# Shaping an antibody against a phage recombinase

Our starting design is an antibody Fv, modelled against strands and loops of a RecA/RadA family phage recombinase from Methanococcus maripaludis. Every structure and binding outcome here is computed, not measured.

Target: MSVPPISGTLPTAQAPNTLVQLSSGNIVPATAGTTPVIQGILSPSGTKDEDGNIAAGTMANMEWFGVQIVKIKDGETIVAGDLINADPTTFEAIKDNVNGVFEVVRVRGSYADVWFK

Starting design: VH: DVQLQESGPSLVKPSQTLSLTCSVTGDSVSSNGWSWIRKFPGNRLEYMGYVMPSGYLSYNPSLKSRISITRDTSKNQYYLDLNSVTTEDTATYYCANFNLEYWGQGTLVTVSA VL: DIVLTQSPATLSVTPGNSVSLSCRASQSVRSDLHWYQQKSHESPRLLIKAASTRMSGIPSRFSGSGSGTDFTLSINSVETEDFGMYFCQQNYDNPFTFGGGTKLEIK

Predicted starting complex, target first:
């Protein structure tokens, strides 16, 4: 049942469908780099600000299990079977078959279906 | 600590199917990606293909429809089938994880009439 | 296919001297270029991942550099256990490919 999103306060506005983690009950951007910390995506279901981001200071949802839709950073050439990491500025998916953990199961335009297990 | 071990015949006749098994310990076949690599006489390495946890398969186009990689999660093994072999398929075959950090010992397969 | 061209094909070196091995890609692989050592009758051993990250247990005399299309593996003060084959490998685009190798041998 198994798979409700995890709710938490989003201290800083962030685009929906980008990579996140939990820190002290808050939903915060994923850690990028060679030792990434990625736990899910920021659900588009939250309250949006005028820029289309999930609004800072609101309760938001992290989708953390199963196949989730992640925005691909512009310029990436991701295909199914690739592993992904977070872009350090936008927290969108970037190809990383070296340090990435989560598998892309399908690409749909500028979005990847990523399997969070 | 991950360990891989290839097993299978060392001699295969032309036109037959070469079938190899990789036994994995220290990791689950279903939770990571797994590869087959071969080394020809003359020290040329070829990345034959791999399977990812989702079941996604990537095969080297040079092998076209001759190659098949499958898994058996209950035995914690994955397999290589290479159809319609010729003497040009004589090589040492390695199994390895997706990122090629852990390798089996390799098994020499000779294709000879 | 991304072709990886290694040069030279053979390097003869006296132990104690330093060497550099070249790997050139036919198109950019960013930093997804990895270096392997293979000694006679052994499986390949990953030395350097992602162009410059030395794996645990690899001596500090090994180092890697480069990005895009030009990559170098450097070995400072070659030791007798370093002789063997060296391969570069890319996992940026399918099919993943290896270079043709450089044989490092005693002079």
């Amino acid at each position: 049942m198994s798979v409700p999103p995890i709710s938490g306060t989003l201290p800083t506005a962030q685009a929906p469908n980008t990579l996140v983690q939990l820190s002290s009950g808050n939903i915060v951007p994923a850690t990028a780099g060679t030792t990434p910390v990625i736990q899910g995506i920021l659900s588009p279901s939250g309250t949006k600000d005028e820029d289309g981001n999930i609004a800072a200071g609101t309760m938001a949802n992290m989708e953390w299990f199963g196949v989730q839709i992640v925005k691909i950073k512009d310029g990436e050439t991701i295909v199914a079977g690739d592993l992904i990491n977070a872009d350090p500025t936008t927290f969108e998916a970037i190809k990383d078959n070296v340090n990435g953990v989560f598998e892309v199961v399908r690409v749909r335009g500028s979005y990847a279906d990523v399997w969070f297990k | 600590d991950v360990q891989l071990q290839e097993s299978g015949p060392s001699l295969v006749k032309p036109s037959q199917t070469l079938s190899l098994t990789c036994s994995v310990t220290g990791d689950s076949v279903s939770s990571n990606g797994w590869s087959w690599i071969r080394k020809f006489p003359g020290n040329r390495l070829e990345y034959m293909g791999y399977v990812m946890p989702s079941g996604y398969l990537s095969y080297n186009p040079s092998l076209k429809s001759r190659i098949s990689i499958t898994r058996d999660t209950s035995k914690n093994q994955y397999y290589l089938d290479l159809n319609s072999v010729t003497t040009e398929d004589t090589a040492t075959y390695y199994c390895a994880n997706f990122n090629l950090e852990y390798w089996g010992q390799g098994t020499l397969v000779t294709v000879s009439a | 296919d991304i072709v990886l061209t290694q040069s030279p094909a053979t390097l003869s070196v006296t132990p104690g001297n330093s060497v550099s091995l070249s790997c050139r890609a036919s198109q950019s692989v960013r930093s997804d270029l990895h270096w392997y050592q293979q000694k006679s009758h052994e499986s390949p051993r990953l030395l350097i991942k992602a162009a410059s990250t030395r794996m645990s247990g690899i001596p500090s005399r090994f180092s890697g550099s480069g990005s895009g299309t030009d990559f170098t593996l450097s070995i400072n003060s070659v030791e007798t256990e370093d002789f063997g084959m060296y391969f570069c490998q890319q996992n940026y685009d399918n099919p993943f490919t290896f270079g043709g190798g450089t044989k490092l041998e005693i002079k």

H: and L: mark the binder's heavy and light chains, and unprefixed residues are the target's. Numbering is sequential along each chain, not by an antibody scheme.

CDR-H2 lies across the strands: H:Met52 rests on Gly81, Leu83 and Glu103, H:Ser54 hydrogen-bonds to Glu103, and H:Tyr56 covers Ala80 and Gly81. From CDR-H3, H:Phe98 meets Leu83 and Asn97. The light chain holds the loop from Lys95 to Val98, and L:Arg30 forms a salt bridge with Glu76.

## Around Glu103, Lys117 and Val98

Problem: H:Ser54 bonds to Glu103 and leans on Trp115, H:Ser30 grazes Lys117, and framework residue L:Lys49 brushes Val98 and Asn99. What is H:Ser30Asp/H:Ser54Arg/L:Lys49Tyr likely to do to binding?

Solution: Likely diminish it greatly. No reliable pose emerges. Arginine may be too long for the serine's place, though any of the changes could be responsible.

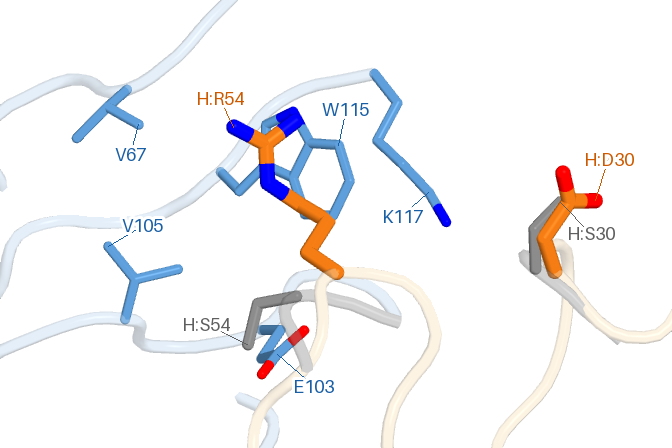
H:Ser54Arg and H:Ser30Asp are overlaid on the earlier pose, with old side chains gray, new ones orange, and target residues including Glu103, Trp115 and Lys117 blue. These views use one predicted model apiece and draw its polar contacts as dashes; the description keeps to bonds found in a majority of the models.

Problem: H:Pro53 skims Glu103, Trp115 and Lys117, while L:His34 rests on Val98 and L:Ala50 just reaches it. Is H:Pro53Ile/L:His34Tyr/L:Ala50Ile predicted to be the better binder?

Solution: No, it is predicted to be far worse. Its placement is uncertain, but two larger side chains might crowd Val98, and losing proline might loosen CDR-H2.

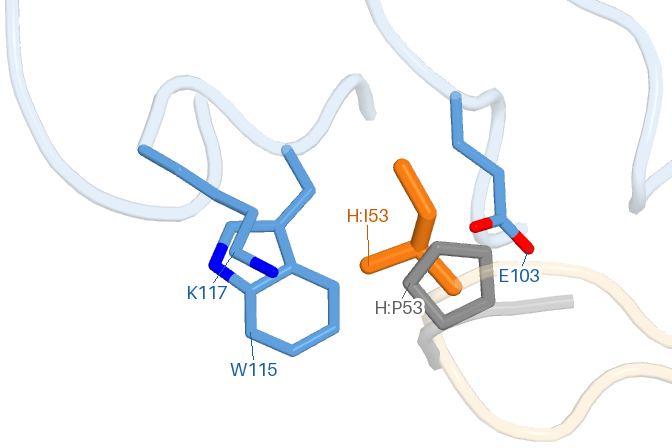
H:Pro53Ile is shown with Glu103, Trp115 and Lys117.

Problem: L:Ala50 and L:Phe96 lightly touch Val98 and Asn97, respectively. After L:Ala50Gly/L:Phe96Gln, is the binder expected to attach better?

Solution: No, it is expected to attach much less well. Neither new residue keeps a steady contact. L:Lys49 gains a hydrogen bond to Asn99, but L:Asp93 loses its salt bridge to Lys95. Perhaps the old residues support the light-chain loops.

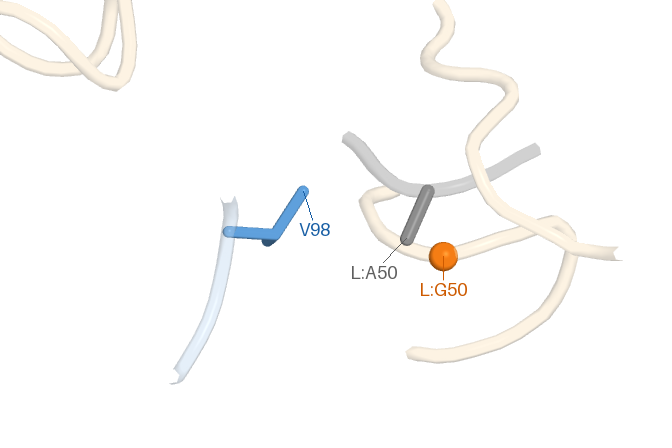
L:Ala50Gly appears beside Val98.

Problem: H:Ser31 makes a backbone hydrogen bond to Lys117, and H:Tyr56 covers Ala80 and Gly81. Is H:Ser31Gln/H:Tyr56Arg likely to hurt the interaction?

Solution: Yes, it likely hurts it badly. Glutamine keeps the backbone bond, while arginine touches Ala80 but loses Gly81. Poorer coverage of that patch is a plausible cause.

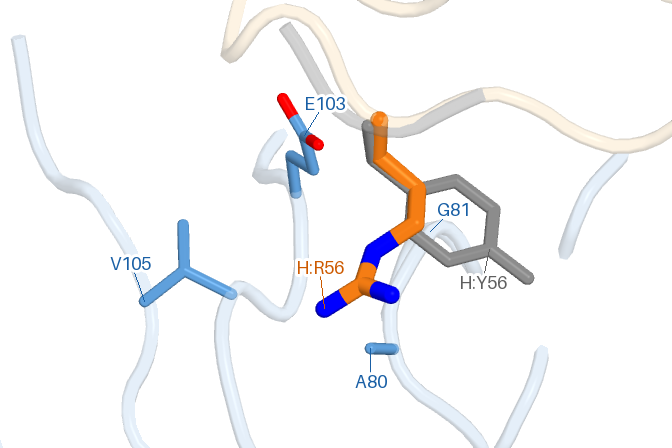
H:Tyr56Arg is shown with Ala80, Gly81, Glu103 and Val105.

Problem: Consider H:Tyr56 on Ala80 and Gly81 again, now with L:Lys49 at the edge of Val98 and Asn99. Does H:Tyr56Leu/L:Lys49Tyr reduce predicted affinity?

Solution: Yes, predicted affinity falls sharply. Without a dependable pose, we cannot separate losing one ring from adding the other.

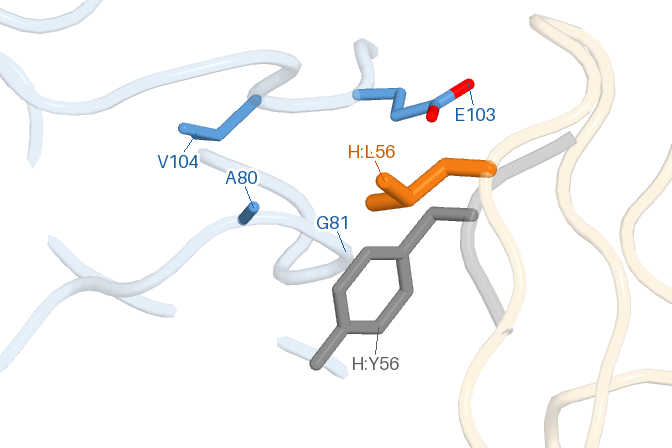
H:Tyr56Leu appears with Ala80, Gly81, Glu103 and Val104.

Problem: With H:Ser31 bonded to Lys117 and H:Tyr56 over Ala80 and Gly81, what is H:Ser31Tyr/H:Tyr56Arg likely to do to binding?

Solution: Likely weaken it severely. The pose is unresolved. Two unfavorable candidates now share H:Tyr56Arg, which casts suspicion on it without isolating it.

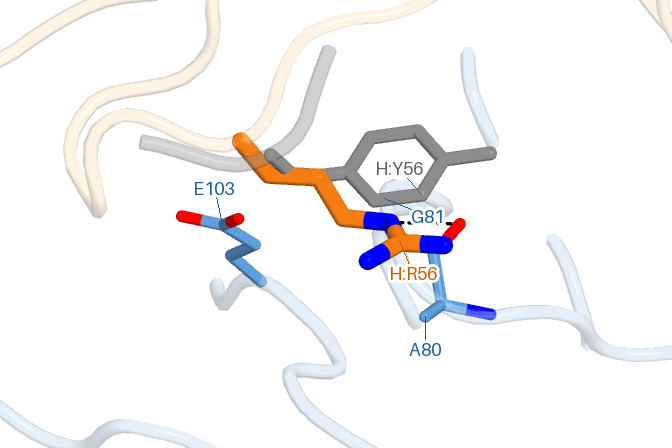
H:Tyr56Arg is drawn near Ala80, Gly81 and Glu103.

## The Lys95 side of the loop

Problem: H:Ser30 grazes Lys117, H:Phe98 lies against Leu83 and Asn97, and L:Tyr92 holds Lys95 through packing and a backbone hydrogen bond. Is H:Ser30Leu/H:Phe98Gln/L:Tyr92His predicted to bind better?

Solution: No, it is predicted to bind much worse. No convincing pose is found; replacing two large aromatic side chains may cost too much packing.

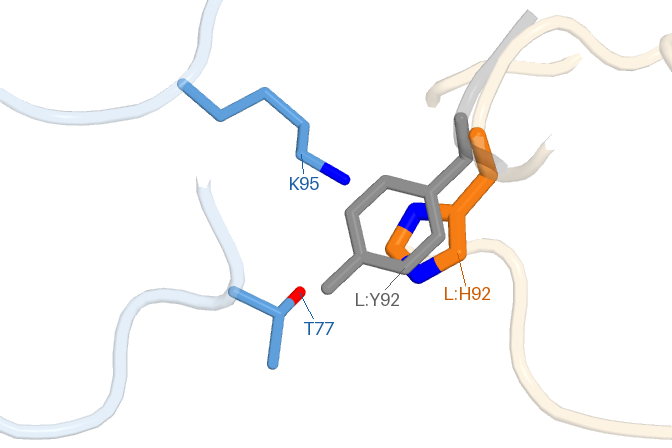
L:Tyr92His is overlaid on the earlier pose near Thr77 and Lys95.

Problem: H:Ser30 brushes Lys117, H:Ser31 bonds to it, and L:Tyr92 holds Lys95. After H:Ser30Thr/H:Ser31Val/L:Tyr92Phe, should we expect better attachment?

Solution: Yes, it is predicted to attach better, and becomes the current lead. L:Phe92 keeps both Lys95 contacts, so the hydroxyl seems dispensable. H:Thr30 has no steady contact and H:Val31 only grazes Lys117, so the contacts do not explain the gain.

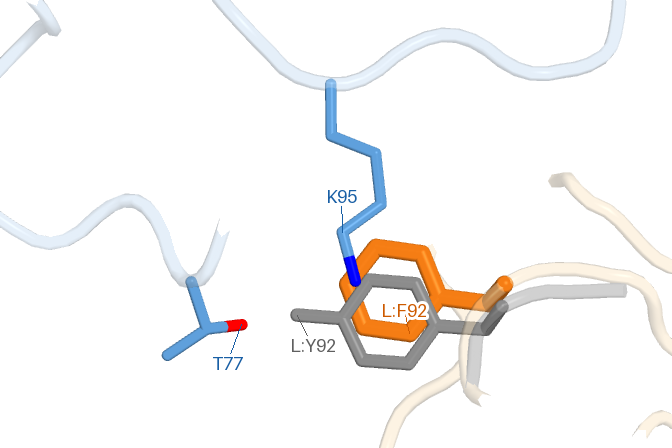
L:Tyr92Phe is shown with Thr77 and Lys95.

Problem: L:Asp32 rests on Val98, near the similarly charged Asp96, and L:Asp93 forms a salt bridge with Lys95. Is L:Asp32Met/L:Asp93Lys likely to hurt the interaction?

Solution: No, it is expected to help, and both changes join the current lead. L:Met32 lies along Lys95, Asp96 and Val98, while L:Lys93 has no steady partner. Less repulsion and broader packing probably outweigh the lost salt bridge.

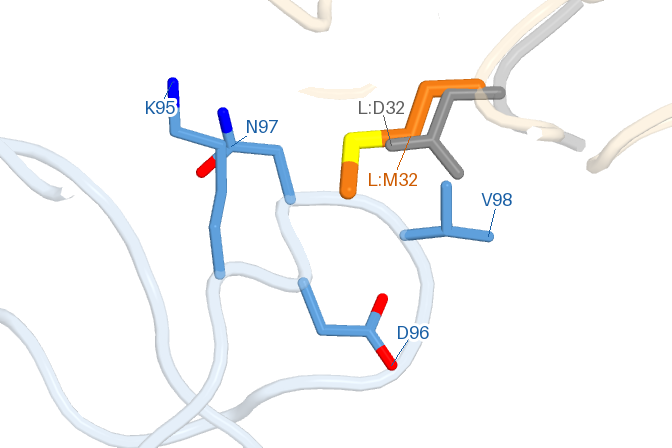
L:Asp32Met appears with Lys95, Asp96, Asn97 and Val98.

## Between Gly81 and the Asn97 loop

Problem: In the current lead, H:Tyr56 covers Ala80 and Gly81 and bonds to the Ala80 backbone, while L:Lys49 rests on Val98. Does H:Tyr56Thr/L:Lys49Tyr reduce predicted affinity?

Solution: Yes, computed affinity drops steeply, with no trustworthy pose. Threonine may be too short to replace those contacts, although L:Lys49Tyr is also suspect, having accompanied three large losses.

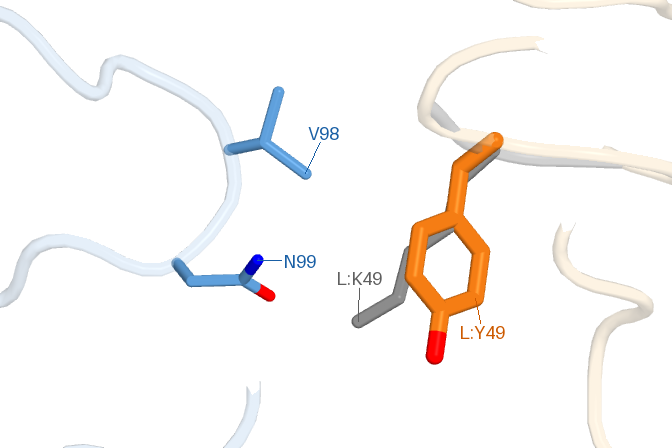
L:Lys49Tyr is overlaid on the earlier pose beside Val98 and Asn99.

Problem: H:Pro53 skims Glu103, Trp115 and Lys117, H:Phe98 meets Leu83 and Asn97, and L:Asn91 hydrogen-bonds with Asn97. What is H:Pro53Ser/H:Phe98Ile/L:Asn91Gly likely to do to binding?

Solution: Likely diminish it greatly. The binder has no clear placement. Removing proline and introducing glycine could loosen two loops, and glycine offers Asn97 no side chain.

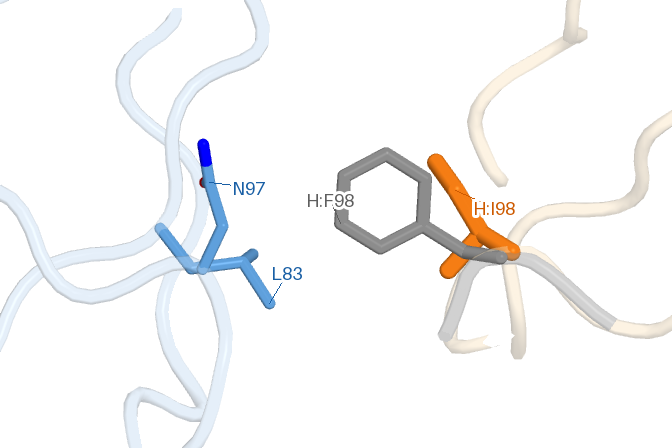
H:Phe98Ile is overlaid on the earlier pose near Leu83 and Asn97.

Problem: H:Tyr56 bonds to Ala80 and covers it and Gly81, and H:Phe98 lies against Leu83 and Asn97. Is H:Tyr56Asn/H:Phe98Arg predicted to be the better binder?

Solution: Yes, it is predicted to be better, and becomes the current lead. H:Asn56 hydrogen-bonds to Glu103 and the backbones of Val104 and Val105. H:Arg98 bonds to Asn97 and the Gly81 backbone. Elsewhere, H:Asn99 gains a bond to the Asn97 backbone, while L:His34 loses its packing against Val98. Well-placed polar groups appear to repay the lost rings, though neither change can take the credit alone.

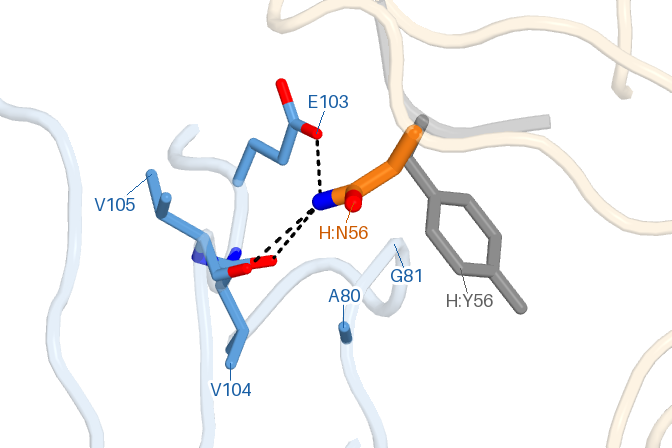
H:Tyr56Asn is shown with Ala80, Gly81, Glu103, Val104 and Val105.

Problem: H:Tyr50 grazes Gly81, L:Arg30 pairs with Glu76, and L:Asn91 bonds with Asn97. After H:Tyr50Ser/L:Arg30Lys/L:Asn91Tyr, is attachment expected to improve?

Solution: No, predicted attachment is far poorer, and the pose is uncertain. Lysine preserves the charge, so crowding at Asn97 or lost support from H:Tyr50 seems a likelier cause.

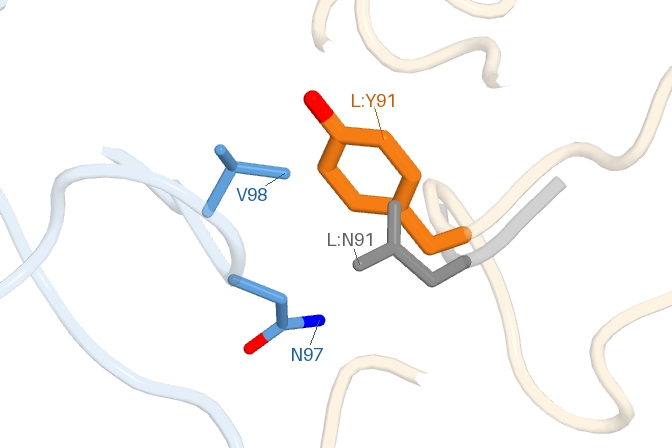
L:Asn91Tyr appears beside Asn97 and Val98.

## Where CDR-L1 and CDR-H2 meet the target

Problem: H:Asn56 bonds to Glu103, Val104 and Val105, and L:Met32 lies along Lys95, Asp96 and Val98. Is H:Asn56Phe/L:Met32Tyr likely to hurt the interaction?

Solution: Yes, the predicted harm is large. H:Phe56 trades the hydrogen bonds for packing against Ala80 and Gly81, and H:Met52 loses Gly81. L:Tyr32 keeps methionine's partners and bonds to the Lys95 backbone, H:Thr30 gains a backbone bond to Lys117, and L:Lys49 settles against Val98. These additions may not make up for the asparagine's bonds.

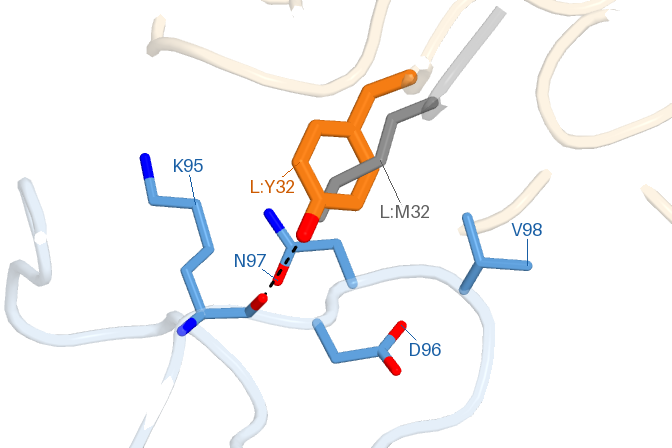
L:Met32Tyr is shown with Lys95, Asp96, Asn97 and Val98.

Problem: H:Pro53 lightly touches Glu103, Trp115 and Lys117, and L:Met32 spans Lys95, Asp96 and Val98. Does H:Pro53Leu/L:Met32Tyr reduce predicted affinity?

Solution: Yes, modelled affinity decreases greatly. Leucine keeps proline's light contacts, while L:Tyr32 bonds to the Lys95 backbone but loses Val98. H:Asn32 takes over Leu83 from H:Met52, and H:Asn56 loses its Val104 bond. CDR-H2 may have shifted, though the tyrosine shared with the previous candidate could also be responsible.

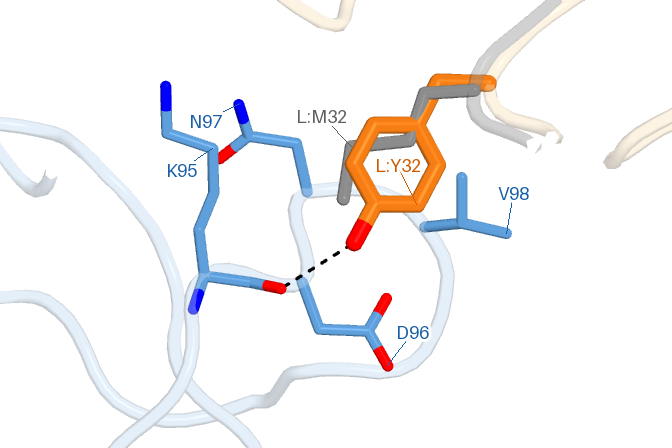
L:Met32Tyr is drawn beside the loop from Lys95 to Val98.

Problem: H:Asn56 bonds to Glu103, Val104 and Val105, H:Arg98 bonds to Gly81 and Asn97, and L:Asn94 brushes Val79. What is H:Asn56Asp/H:Arg98Thr/L:Asn94Phe likely to do to binding?

Solution: Likely weaken it severely. No reliable pose remains. Aspartate lacks the amide's hydrogen-bond donor and may repel Glu103, while threonine lacks arginine's reach.

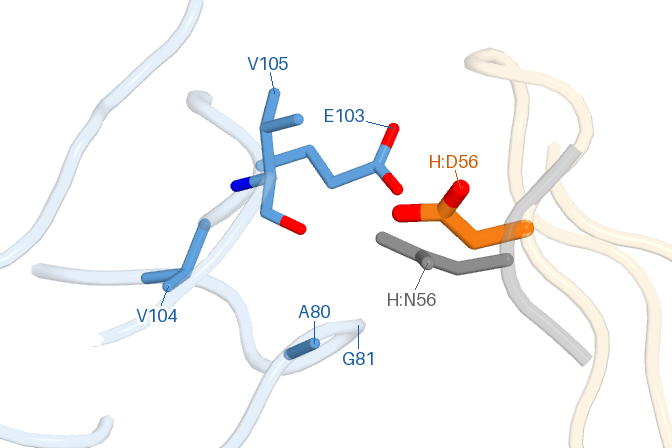
H:Asn56Asp is overlaid on the earlier pose near Glu103, Val104 and Val105.

Problem: H:Tyr50 just reaches Gly81, and H:Ser54 bonds to Glu103 while leaning on Trp115. Is H:Tyr50Asp/H:Ser54Leu predicted to bind better?

Solution: No, it is predicted to bind far worse, with no settled placement. Leucine cannot supply serine's side-chain hydrogen bond, and losing the tyrosine may also unsettle CDR-H2.

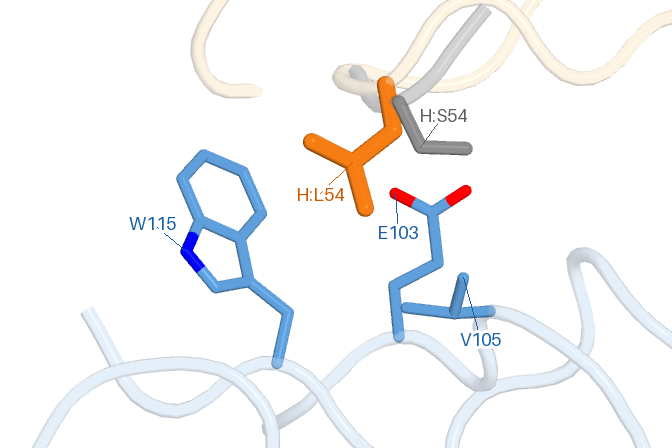
H:Ser54Leu appears with Glu103, Val105 and Trp115.

Problem: H:Met52 rests on Gly81, Leu83 and Glu103, H:Asn56 bonds to Glu103, Val104 and Val105, and L:Phe96 grazes Asn97. After H:Met52Arg/H:Asn56Tyr/L:Phe96Thr, should we expect better attachment?

Solution: No, it is predicted to attach much less well. The pose is unresolved, but arginine may bury a charge near Leu83, and tyrosine probably forfeits asparagine's bonds.

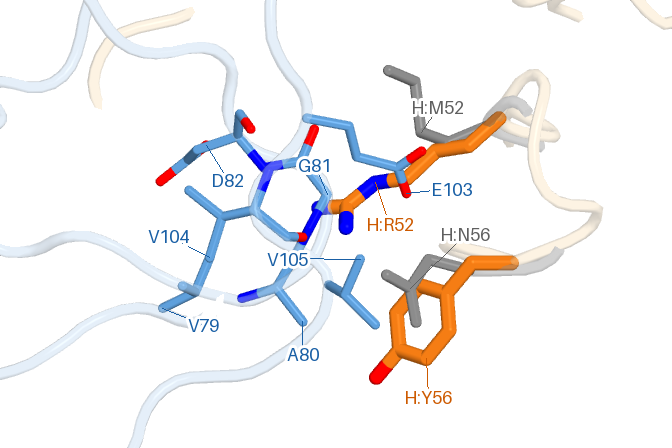
H:Met52Arg and H:Asn56Tyr are overlaid on the earlier pose near Ala80, Gly81, Asp82 and Glu103.

## The whole interface

The best design overall is H:Ser30Thr/H:Ser31Val/H:Tyr56Asn/H:Phe98Arg/L:Asp32Met/L:Tyr92Phe/L:Asp93Lys. It is predicted to bind far better than the start, with a confidently modelled interface.

Final design: VH: DVQLQESGPSLVKPSQTLSLTCSVTGDSVTVNGWSWIRKFPGNRLEYMGYVMPSGNLSYNPSLKSRISITRDTSKNQYYLDLNSVTTEDTATYYCANRNLEYWGQGTLVTVSA VL: DIVLTQSPATLSVTPGNSVSLSCRASQSVRSMLHWYQQKSHESPRLLIKAASTRMSGIPSRFSGSGSGTDFTLSINSVETEDFGMYFCQQNFKNPFTFGGGTKLEIK

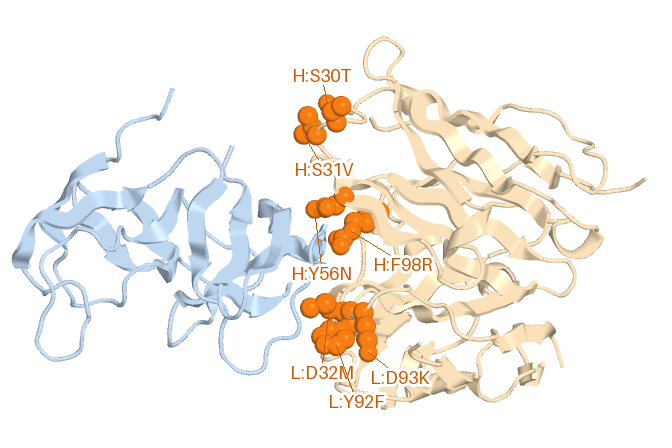
The final complex shows the target in pale blue and the binder in pale orange, with side chains that differ from the start as orange spheres.

So what does this target want? Along the strands, the predictions favor small polar side chains facing Glu103, namely H:Ser54 and H:Asn56, with flexible, nonpolar H:Met52 against Leu83. Together with H:Asn56, they favor a long hydrogen-bond donor, H:Arg98, linking Gly81 and Asn97.

Along the Lys95 to Val98 loop, they favor uncharged, flexible packing from L:Met32, an aromatic ring at L:Phe92, and amides at L:Asn91 and H:Asn99 to meet the Asn97 backbone. Positively charged L:Arg30 remains paired with Glu76, whereas the salt bridge to Lys95 appears expendable.

The predictions disfavor candidates with bulk in place of H:Ser54, an acid or ring in place of H:Asn56, or tyrosine in place of L:Met32 or L:Lys49. They also caution against replacing H:Tyr50, H:Pro53 or L:Phe96, however slight their contacts. Since every change comes with others, these preferences are inferences from combinations.